Engineer: A leucine flanked by charged helical residues marks the site on our target, a stress-response A/B barrel domain-containing protein from the Bacteroidota/Chlorobiota group. The binder is a nanobody, numbered sequentially along its chain.

Target: MLKHIVMFKLKEDYQGKDKSSLAKEIKEALEKLPSLIPQIKHYEVGINQLDDPRAYDIVLVSAFENKDELEIYRNHSAHKKTLEFILERALDAKVVDYFI

Starting nanobody: EVQLQASGGGLVQAGGSLRLSCAASGRTSSIFATAWFRQAPGKEREFVTAIIRIGGDTSYTDSVKGRFTISRDNAKNTVYLEMNSLKPEDTAVYYCATSTVEIGSGPDRESEYDYWGQGTQVTVSS

This is the structural model for those sequences.
């Protein structure tokens, strides 16, 4: 099982929407993917709730059977559309991938 | 849907400098990362450097660290490669490439990049 964890830091605003609205939009977009991409074994999206100055704004915690299944997910058209949506709203992304 | 135009190559003496440009057009909002690869005559194409569009994280192959700098101008959708202290070993055709997905297998793998520009020749004379 491969865990794929990504944190995003979001713009303060984008097209008139504030950071809180951006986080909600991204969460909703990501949460559609499990129904479209059967390789997803676990998929949790969390929005940061505490005011730590080190905090990012949103996290994806996901799991896949192996590296090949993660690659199928990454190249899936629904994921690519969602990634582009995120990239328009994000300032930074960090990732940790590990086996369990 | 992403088109890349690499430019800025030329002939330079050893110790000299060049600045390469990779201008992106088309669906540039889909770009996750941009990389430079190079291919010397009779050799396989090799990774030089990459930059992640959001956040600006970079990676460099060891032989260019401290001499080459990759940067991005978001307003122009253009990535630059500043090459200093050039050596004859840097002679190659330089290619820029972009990915539209996260680079999970590493920035140095050609299979991570979906779109490729035509190369620009860099020649470093001794």
């Amino acid at each position: 099982m491969l865990k794929h964890i990504v944190m995003f830091k979001l713009k303060e605003d984008y097209q008139g929407k504030d950071k809180s609205s951006l986080a909600k939009e991204i969460k909703e977009a990501l949460e559609k993917l499990p129904s479209l991409i059967p390789q997803i074994k676990h998929y949790e999206v969390g929005i940061n709730q505490l005011d730590d100055p080190r905090a990012y704004d949103i996290v994806l915690v996901s799991a896949f059977e192996n590296k090949d299944e993660l690659e199928i997910y990454r190249n899936h058209s629904a994921h690519k559309k969602t990634l582009e949506f995120i990239l328009e709203r994000a300032l930074d992304a960090k990732v940790v991938d590990y086996f369990i | 849907e992403v088109q890349l135009q690499a430019s800025g190559g030329g002939l330079v003496q050893a110790g000299g400098s060049l600045r390469l440009s990779c201008a992106a057009s088309g669906r540039t909002s889909s770009i996750f990362a941009t990389a430079w690869f190079r291919q010397a005559p009779g050799k396989e194409r090799e990774f030089v450097t990459a930059i992640i569009r959001i956040g600006g994280d970079t990676s460099y192959t060891d032989s260019v660290k401290g001499r080459f700098t990759i940067s991005r101008d978001n307003a122009k959708n253009t990535v630059y490669l500043e090459m200093n202290s050039l050596k004859p070993e840097d002679t190659a055709v330089y290619y820029c490439a972009t990915s539209t997905v996260e680079i999970g297998s590493g920035p140095d793998r050609e299979s991570e990049y979906d779109y490729w520009g035509q190369g620009t020749q860099v020649t470093v004379s001794s």

Analyst: That leucine is the target's Leu87. The site runs from Lys67 to Lys94, covering helices, a loop and a strand. Every structure and outcome here is a computed estimate, and none is measured.

Engineer: Take p.Asp57Thr/p.Glu102Phe. The binder's Asp57, in CDR2, forms a salt bridge with target Lys94 but lies near Asp92. Glu102, in CDR3, rests against Arg74 and hydrogen-bonds to His79. Beneficial, detrimental or neutral?

Analyst: Strongly detrimental, as predicted. The variant has no reliable placement on the target. Both substitutions remove an acid near a basic partner, which may explain it, but their effects cannot be separated.

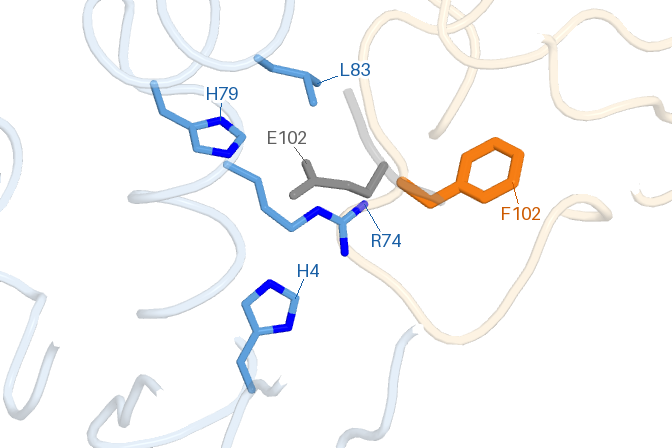
The p.Glu102Phe substitution overlaid on the earlier pose near Arg74 and His79, with the old side chain gray, the new one orange and target residues blue. These views use one predicted model apiece and draw its polar contacts as dashes; the text follows the consensus of the predictions, so the two can differ.

Engineer: In p.Gly55Leu/p.Glu112Ile, CDR2's Gly55 has a backbone hydrogen bond to target Leu91, while CDR3's Glu112 has no lasting partner. Is affinity gained or lost?

Analyst: Predicted affinity falls sharply, and the binding mode becomes uncertain. Glycine may allow a close approach to the strand that leucine obstructs, though either substitution could be responsible.

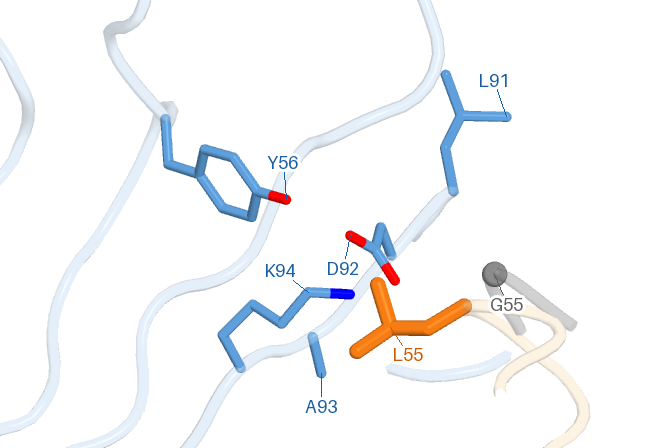
The p.Gly55Leu substitution overlaid on the earlier pose near Leu91, Asp92 and Ala93.

Engineer: Ser105 in CDR3 makes no consistent contact. Would p.Ser105Asp be worth keeping?

Analyst: Not especially, as modelled binding barely changes. Aspartate gains a salt bridge to target Lys67, perhaps offset by nearby Glu71 or the cost of shedding water. The starting nanobody remains the working design.

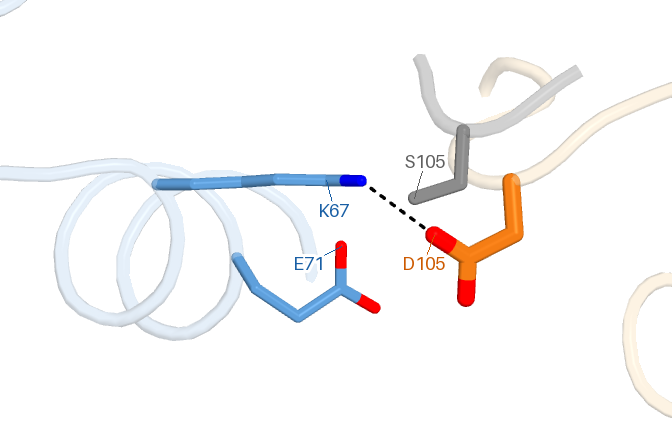
The p.Ser105Asp substitution with target Lys67 and Glu71.

Engineer: CDR1's Phe32 lies against target Leu87. What does p.Phe32Thr do?

Analyst: It greatly impairs predicted binding. Threonine only grazes Leu83 and Leu87, and the binder's Ile54 loses Ala90, although Glu102 gains a hydrogen bond to target His4. The large ring probably helps cover the leucines and brace the neighboring loops.

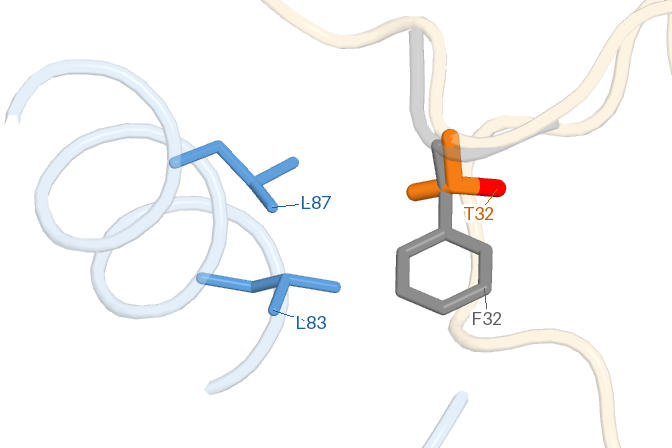
The p.Phe32Thr substitution with target Leu83 and Leu87.

Engineer: Ile54 in CDR2 nestles among target Leu87, Ala90, Asp92 and Ala93. Estimate the effect of p.Ile54Lys.

Analyst: It likely impairs binding severely, and no dependable complex emerges. Despite Asp92, these surroundings are mostly nonpolar and would presumably bury a charge poorly.

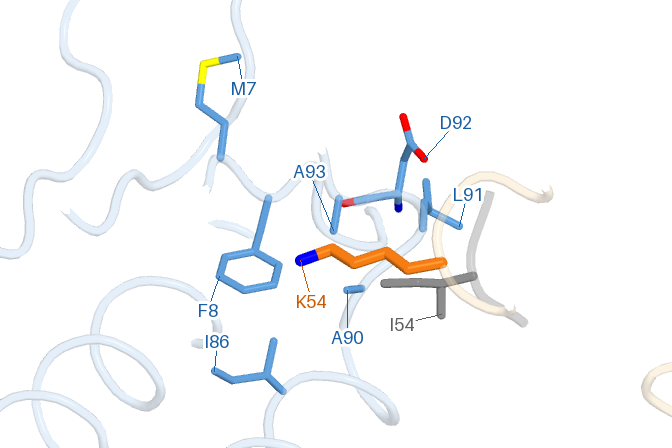
The p.Ile54Lys substitution overlaid on the earlier pose near Ala90, Asp92 and Ala93.

Engineer: CDR1's Ser30 brushes target Glu84 and Leu87, and CDR2's Arg53 brushes Leu87. Does p.Ser30Thr/p.Arg53Gly weaken the interaction?

Analyst: Yes, considerably in the prediction, with the nanobody's position unresolved. Such light contacts explain little. Branching at 30 or extra flexibility at 53 might disturb the loops.

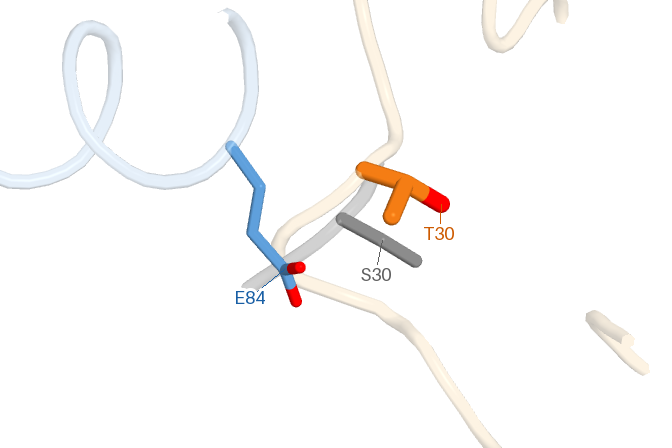
The p.Ser30Thr substitution with target Glu84.

Engineer: How would you label p.Ser30Ile/p.Arg53Leu, which makes those same lightly touching residues hydrophobic?

Analyst: Heavily detrimental by the prediction, again without a trustworthy arrangement. Proximity to target Leu87 seems insufficient reason to add hydrophobic groups, though the pairing hides which one costs more.

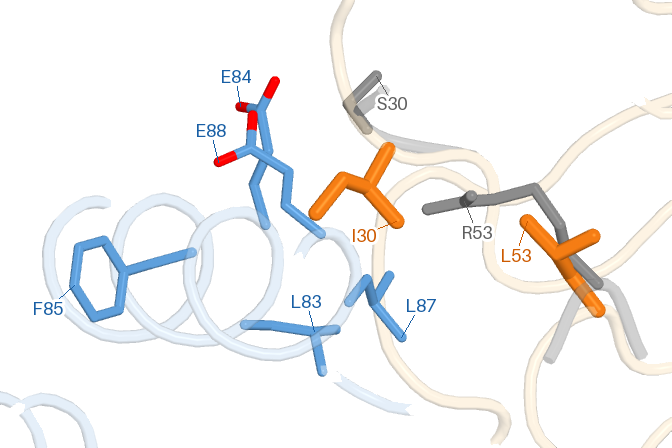
The p.Ser30Ile/p.Arg53Leu variant overlaid on the earlier pose near Glu84, Leu87 and Glu88.

Engineer: Consider p.Ile54Leu/p.Ser105Asp. Ile54 touches target Leu87, Ala90, Asp92 and Ala93, and Ser105 is unpartnered. Does it gain or lose affinity?

Analyst: It gains predicted affinity and becomes the working design. Leu54 keeps those contacts and adds Leu91, while Asp105 pairs with Lys67. The binder's Ser29 now meets Glu88, Arg53 settles against Leu87 and Glu102 reaches Leu83, although Phe32 loses Leu87. Since p.Ser105Asp alone is neutral, leucine's different branching probably supplies the better fit, possibly with help from the aspartate.

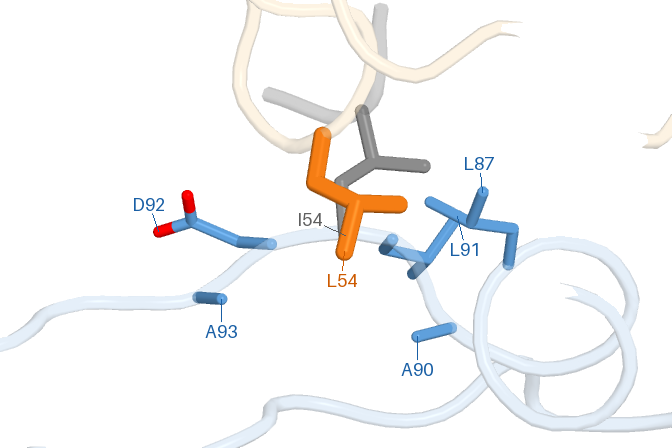
The p.Ile54Leu substitution with target Leu87, Ala90, Leu91, Asp92 and Ala93.

Engineer: With Arg53 now against target Leu87, is p.Arg53Leu alone worth adopting?

Analyst: No, modelled binding declines steeply. Leu53 finds no stable contact, and the binder's Glu102 loses both its His79 hydrogen bond and Leu83. Arginine's long side chain may reach Leu87 and support the loops in a way shorter residues cannot.

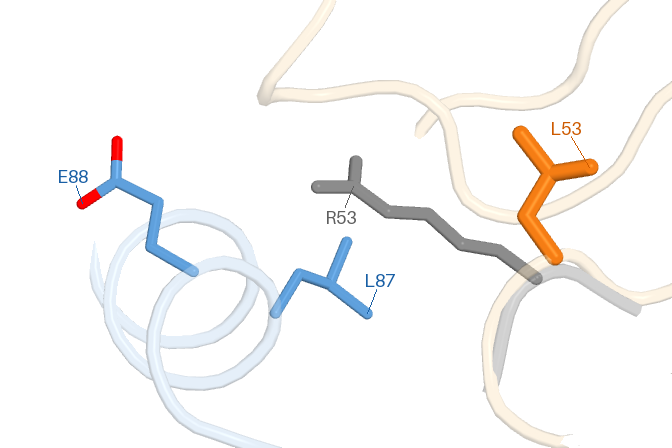
The p.Arg53Leu substitution with target Leu87 and Glu88.

Engineer: CDR3's Ile103 only skims target Arg74. Explain the effect of p.Ile103Lys.

Analyst: It badly impairs predicted binding, leaving no credible docking. Lysine may be repelled by Arg74, or the loop may need isoleucine to hold its shape.

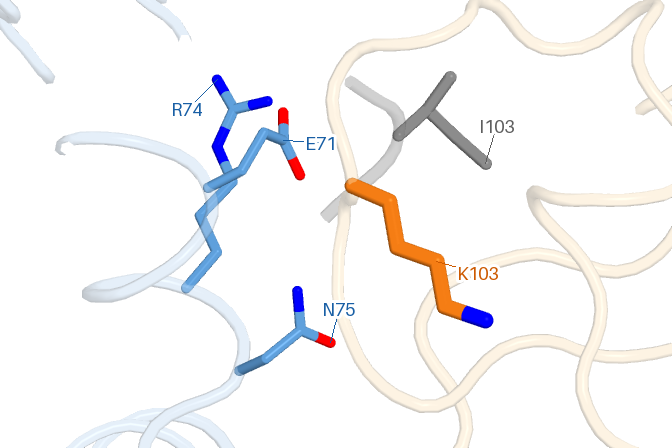
The p.Ile103Lys substitution overlaid on the earlier pose near Glu71, Arg74 and Asn75.

Engineer: CDR1's Ile31 grazes target Leu87, and Arg53 leans on it. Does p.Ile31Arg/p.Arg53His improve, impair or maintain binding?

Analyst: It likely impairs binding by a wide margin, with no settled complex. A new charge beside the leucine and a shorter side chain at 53 are both plausible causes.

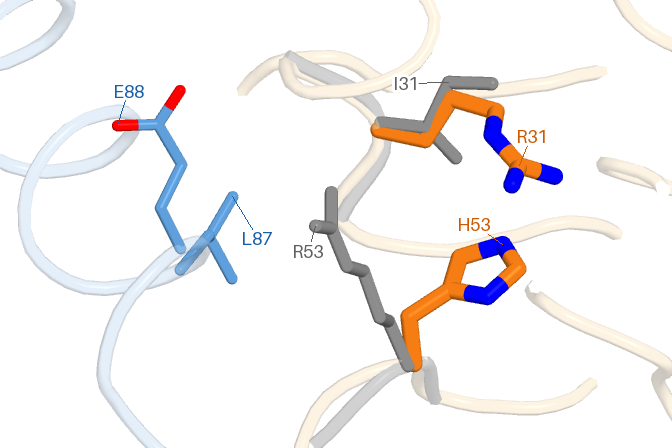
The p.Ile31Arg/p.Arg53His variant overlaid on the earlier pose near Leu87 and Glu88.

Engineer: Glu102 touches target Arg74 and Leu83 and hydrogen-bonds to His79. Does p.Glu102Asp weaken the interaction?

Analyst: Yes, the predicted loss is large and the placement unreliable. The charge is unchanged, so in this working design the shorter acid may fall short of its partners.

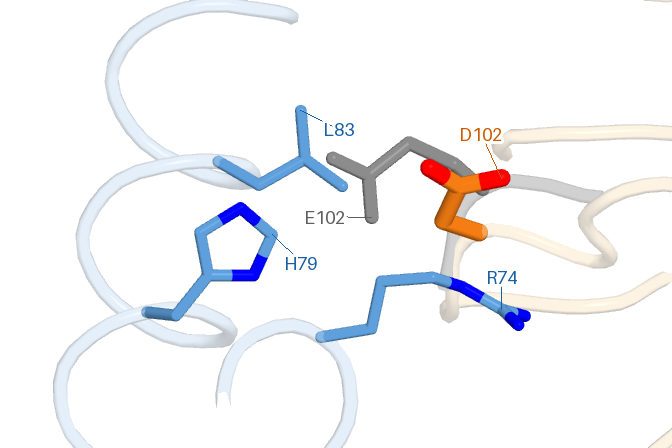
The p.Glu102Asp substitution with target Arg74, His79 and Leu83.

Engineer: Ser30 sits at the fringe of target Glu84 and Leu87. Which label fits p.Ser30Arg?

Analyst: Markedly detrimental in the model, which cannot position the binder with confidence. Arginine could in principle pair with Glu84, but this spot may only have room for something small. That would also fit the threonine and isoleucine variants.

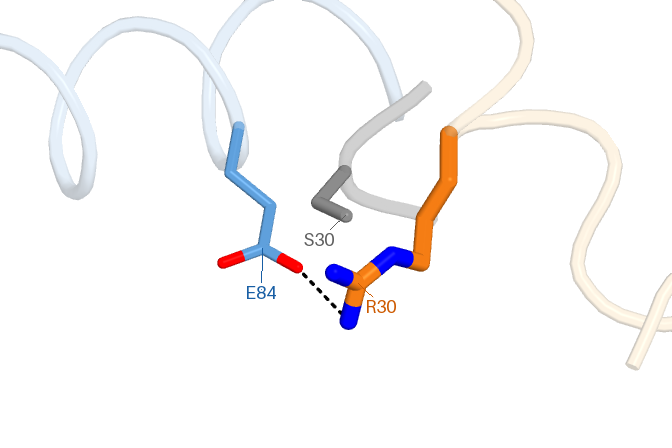
The p.Ser30Arg substitution with target Glu84.

Engineer: CDR3's Val101 rests on target Lys80. Does p.Val101Trp gain or lose affinity?

Analyst: It loses a great deal of predicted affinity. Tryptophan still meets Lys80, while the binder's Glu102 gains a salt bridge to Arg74 and leaves Leu83. Those contacts do not explain the drop, though the bulky ring may strain the loop.

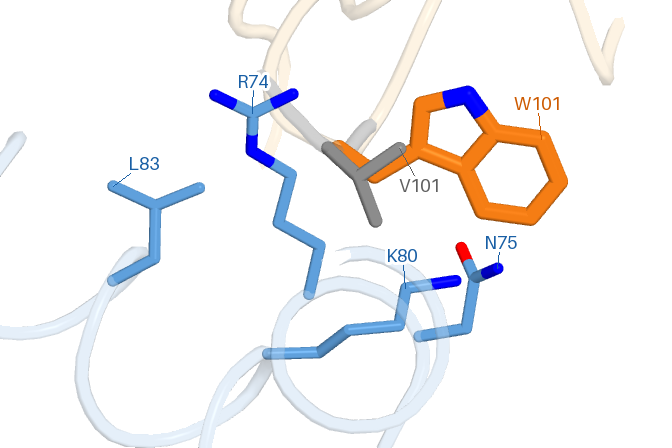
The p.Val101Trp substitution with target Arg74, Asn75, Lys80 and Leu83.

Engineer: Leu54 fits between target Leu87 and the stretch from Ala90 to Ala93, and Asp105 pairs with Lys67. Is p.Leu54Tyr/p.Asp105Ser worth keeping?

Analyst: No, computed binding declines drastically and no clear binding mode remains. Serine at 105 is tolerated in the starting design, so I suspect tyrosine is too large, although it is not tested alone.

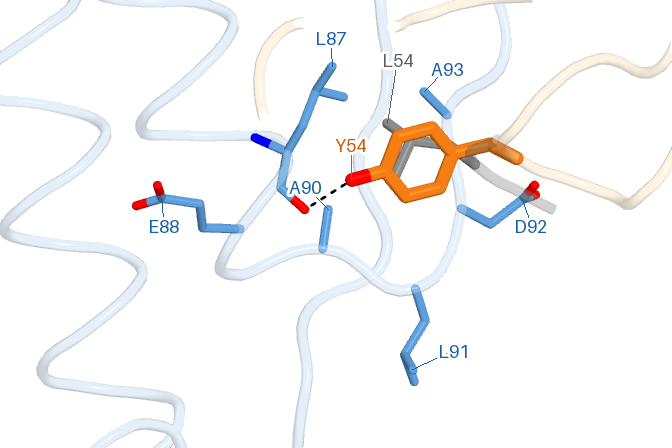
The p.Leu54Tyr substitution with target Leu87, Ala90, Leu91, Asp92 and Ala93.

Engineer: Glu112 in CDR3 has no regular target contact. What does p.Glu112Lys do?

Analyst: It enhances predicted binding, and this variant becomes the working design. Lys112 forms a salt bridge with target Glu71, plausibly turning repulsion into attraction. The binder's Phe32 regains Leu87, and Glu102 leaves Leu83, lies against His79 and forms a salt bridge with Arg74.

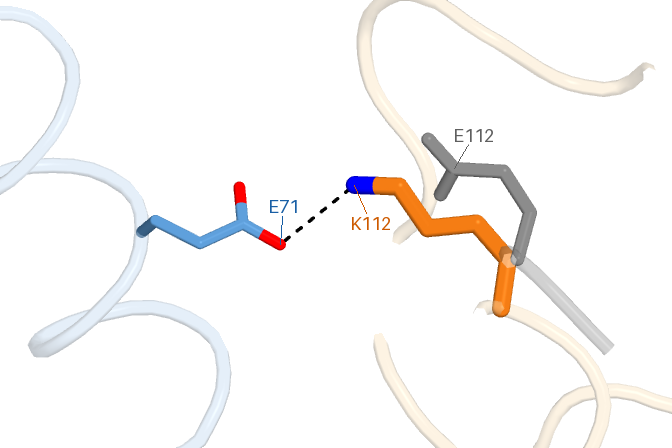
The p.Glu112Lys substitution with target Glu71.

Engineer: With Glu102 now against target His79 and paired with Arg74, estimate p.Glu102Asp in this background.

Analyst: It likely improves binding, and it joins the working design. Asp102 keeps the Arg74 salt bridge and gives up His79. Target Lys80 gains a hydrogen bond from the binder's Thr100 and a salt bridge from Asp114. The same substitution is heavily penalized without Lys112, so that lysine may seat CDR3 where a shorter acid fits.

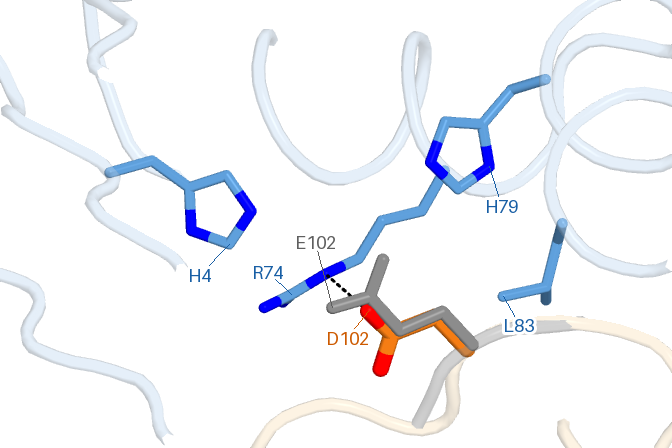
The p.Glu102Asp substitution with target Arg74, His79 and Leu83.

Engineer: Asp102 lies against target Arg74 in a salt bridge. Does p.Asp102Arg weaken the interaction?

Analyst: Yes, profoundly in the prediction, with no convincing complex. A longer, positive side chain facing Arg74 probably replaces attraction with repulsion.

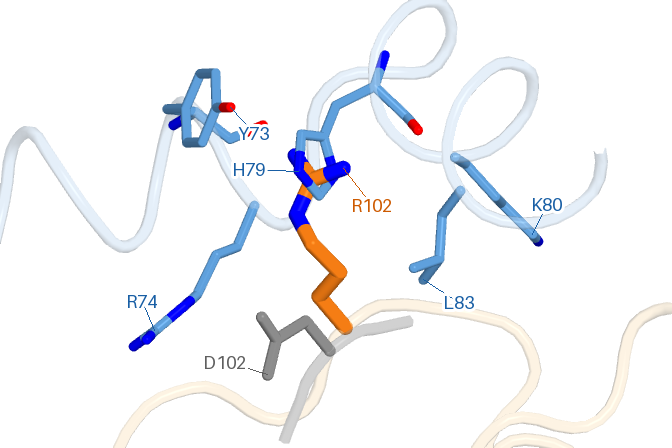
The p.Asp102Arg substitution overlaid on the earlier pose near Arg74, His79 and Lys80.

Engineer: Which design is best overall?

Analyst: The one carrying p.Ile54Leu/p.Glu102Asp/p.Ser105Asp/p.Glu112Lys. It is predicted to bind far better than the starting nanobody, with a confidently modelled interface.

Final nanobody: EVQLQASGGGLVQAGGSLRLSCAASGRTSSIFATAWFRQAPGKEREFVTAIIRLGGDTSYTDSVKGRFTISRDNAKNTVYLEMNSLKPEDTAVYYCATSTVDIGDGPDRESKYDYWGQGTQVTVSS

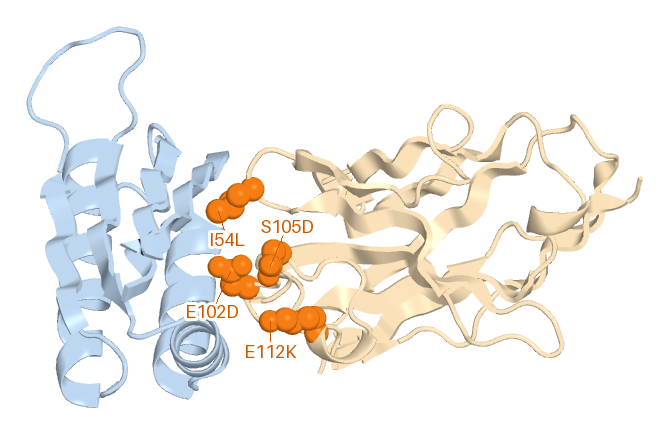
The whole final complex, with the target pale blue, the binder pale orange and side chains that differ from the start shown as orange spheres.

Engineer: What does this target want from a binder?

Analyst: The predictions favor fitted nonpolar cover around target Leu87, with matched charges beside it. On the binder, that means aromatic Phe32 over Leu83 and Leu87, long Arg53 against Leu87, and aliphatic Leu54 reaching the strand. Gly55 bonds to the Leu91 backbone and Asp57 pairs with Lys94, although neither is changed alone. Binder Arg27 and Ser29, never substituted, hold Glu84.

In CDR3, they favor lysine at 112 for target Glu71 and an acid at 102 for Arg74, with aspartate preferred only once Lys112 is present. Binder Thr100, Val101 and Asp114 surround Lys80, while the bridge from Asp105 to Lys67 appears to add little by itself.

They disfavor extra bulk at binder positions 30 and 101, lysine or probably a large ring at 54, shorter residues at 32 and 53, and positive charge at 102 or 103, near target Arg74.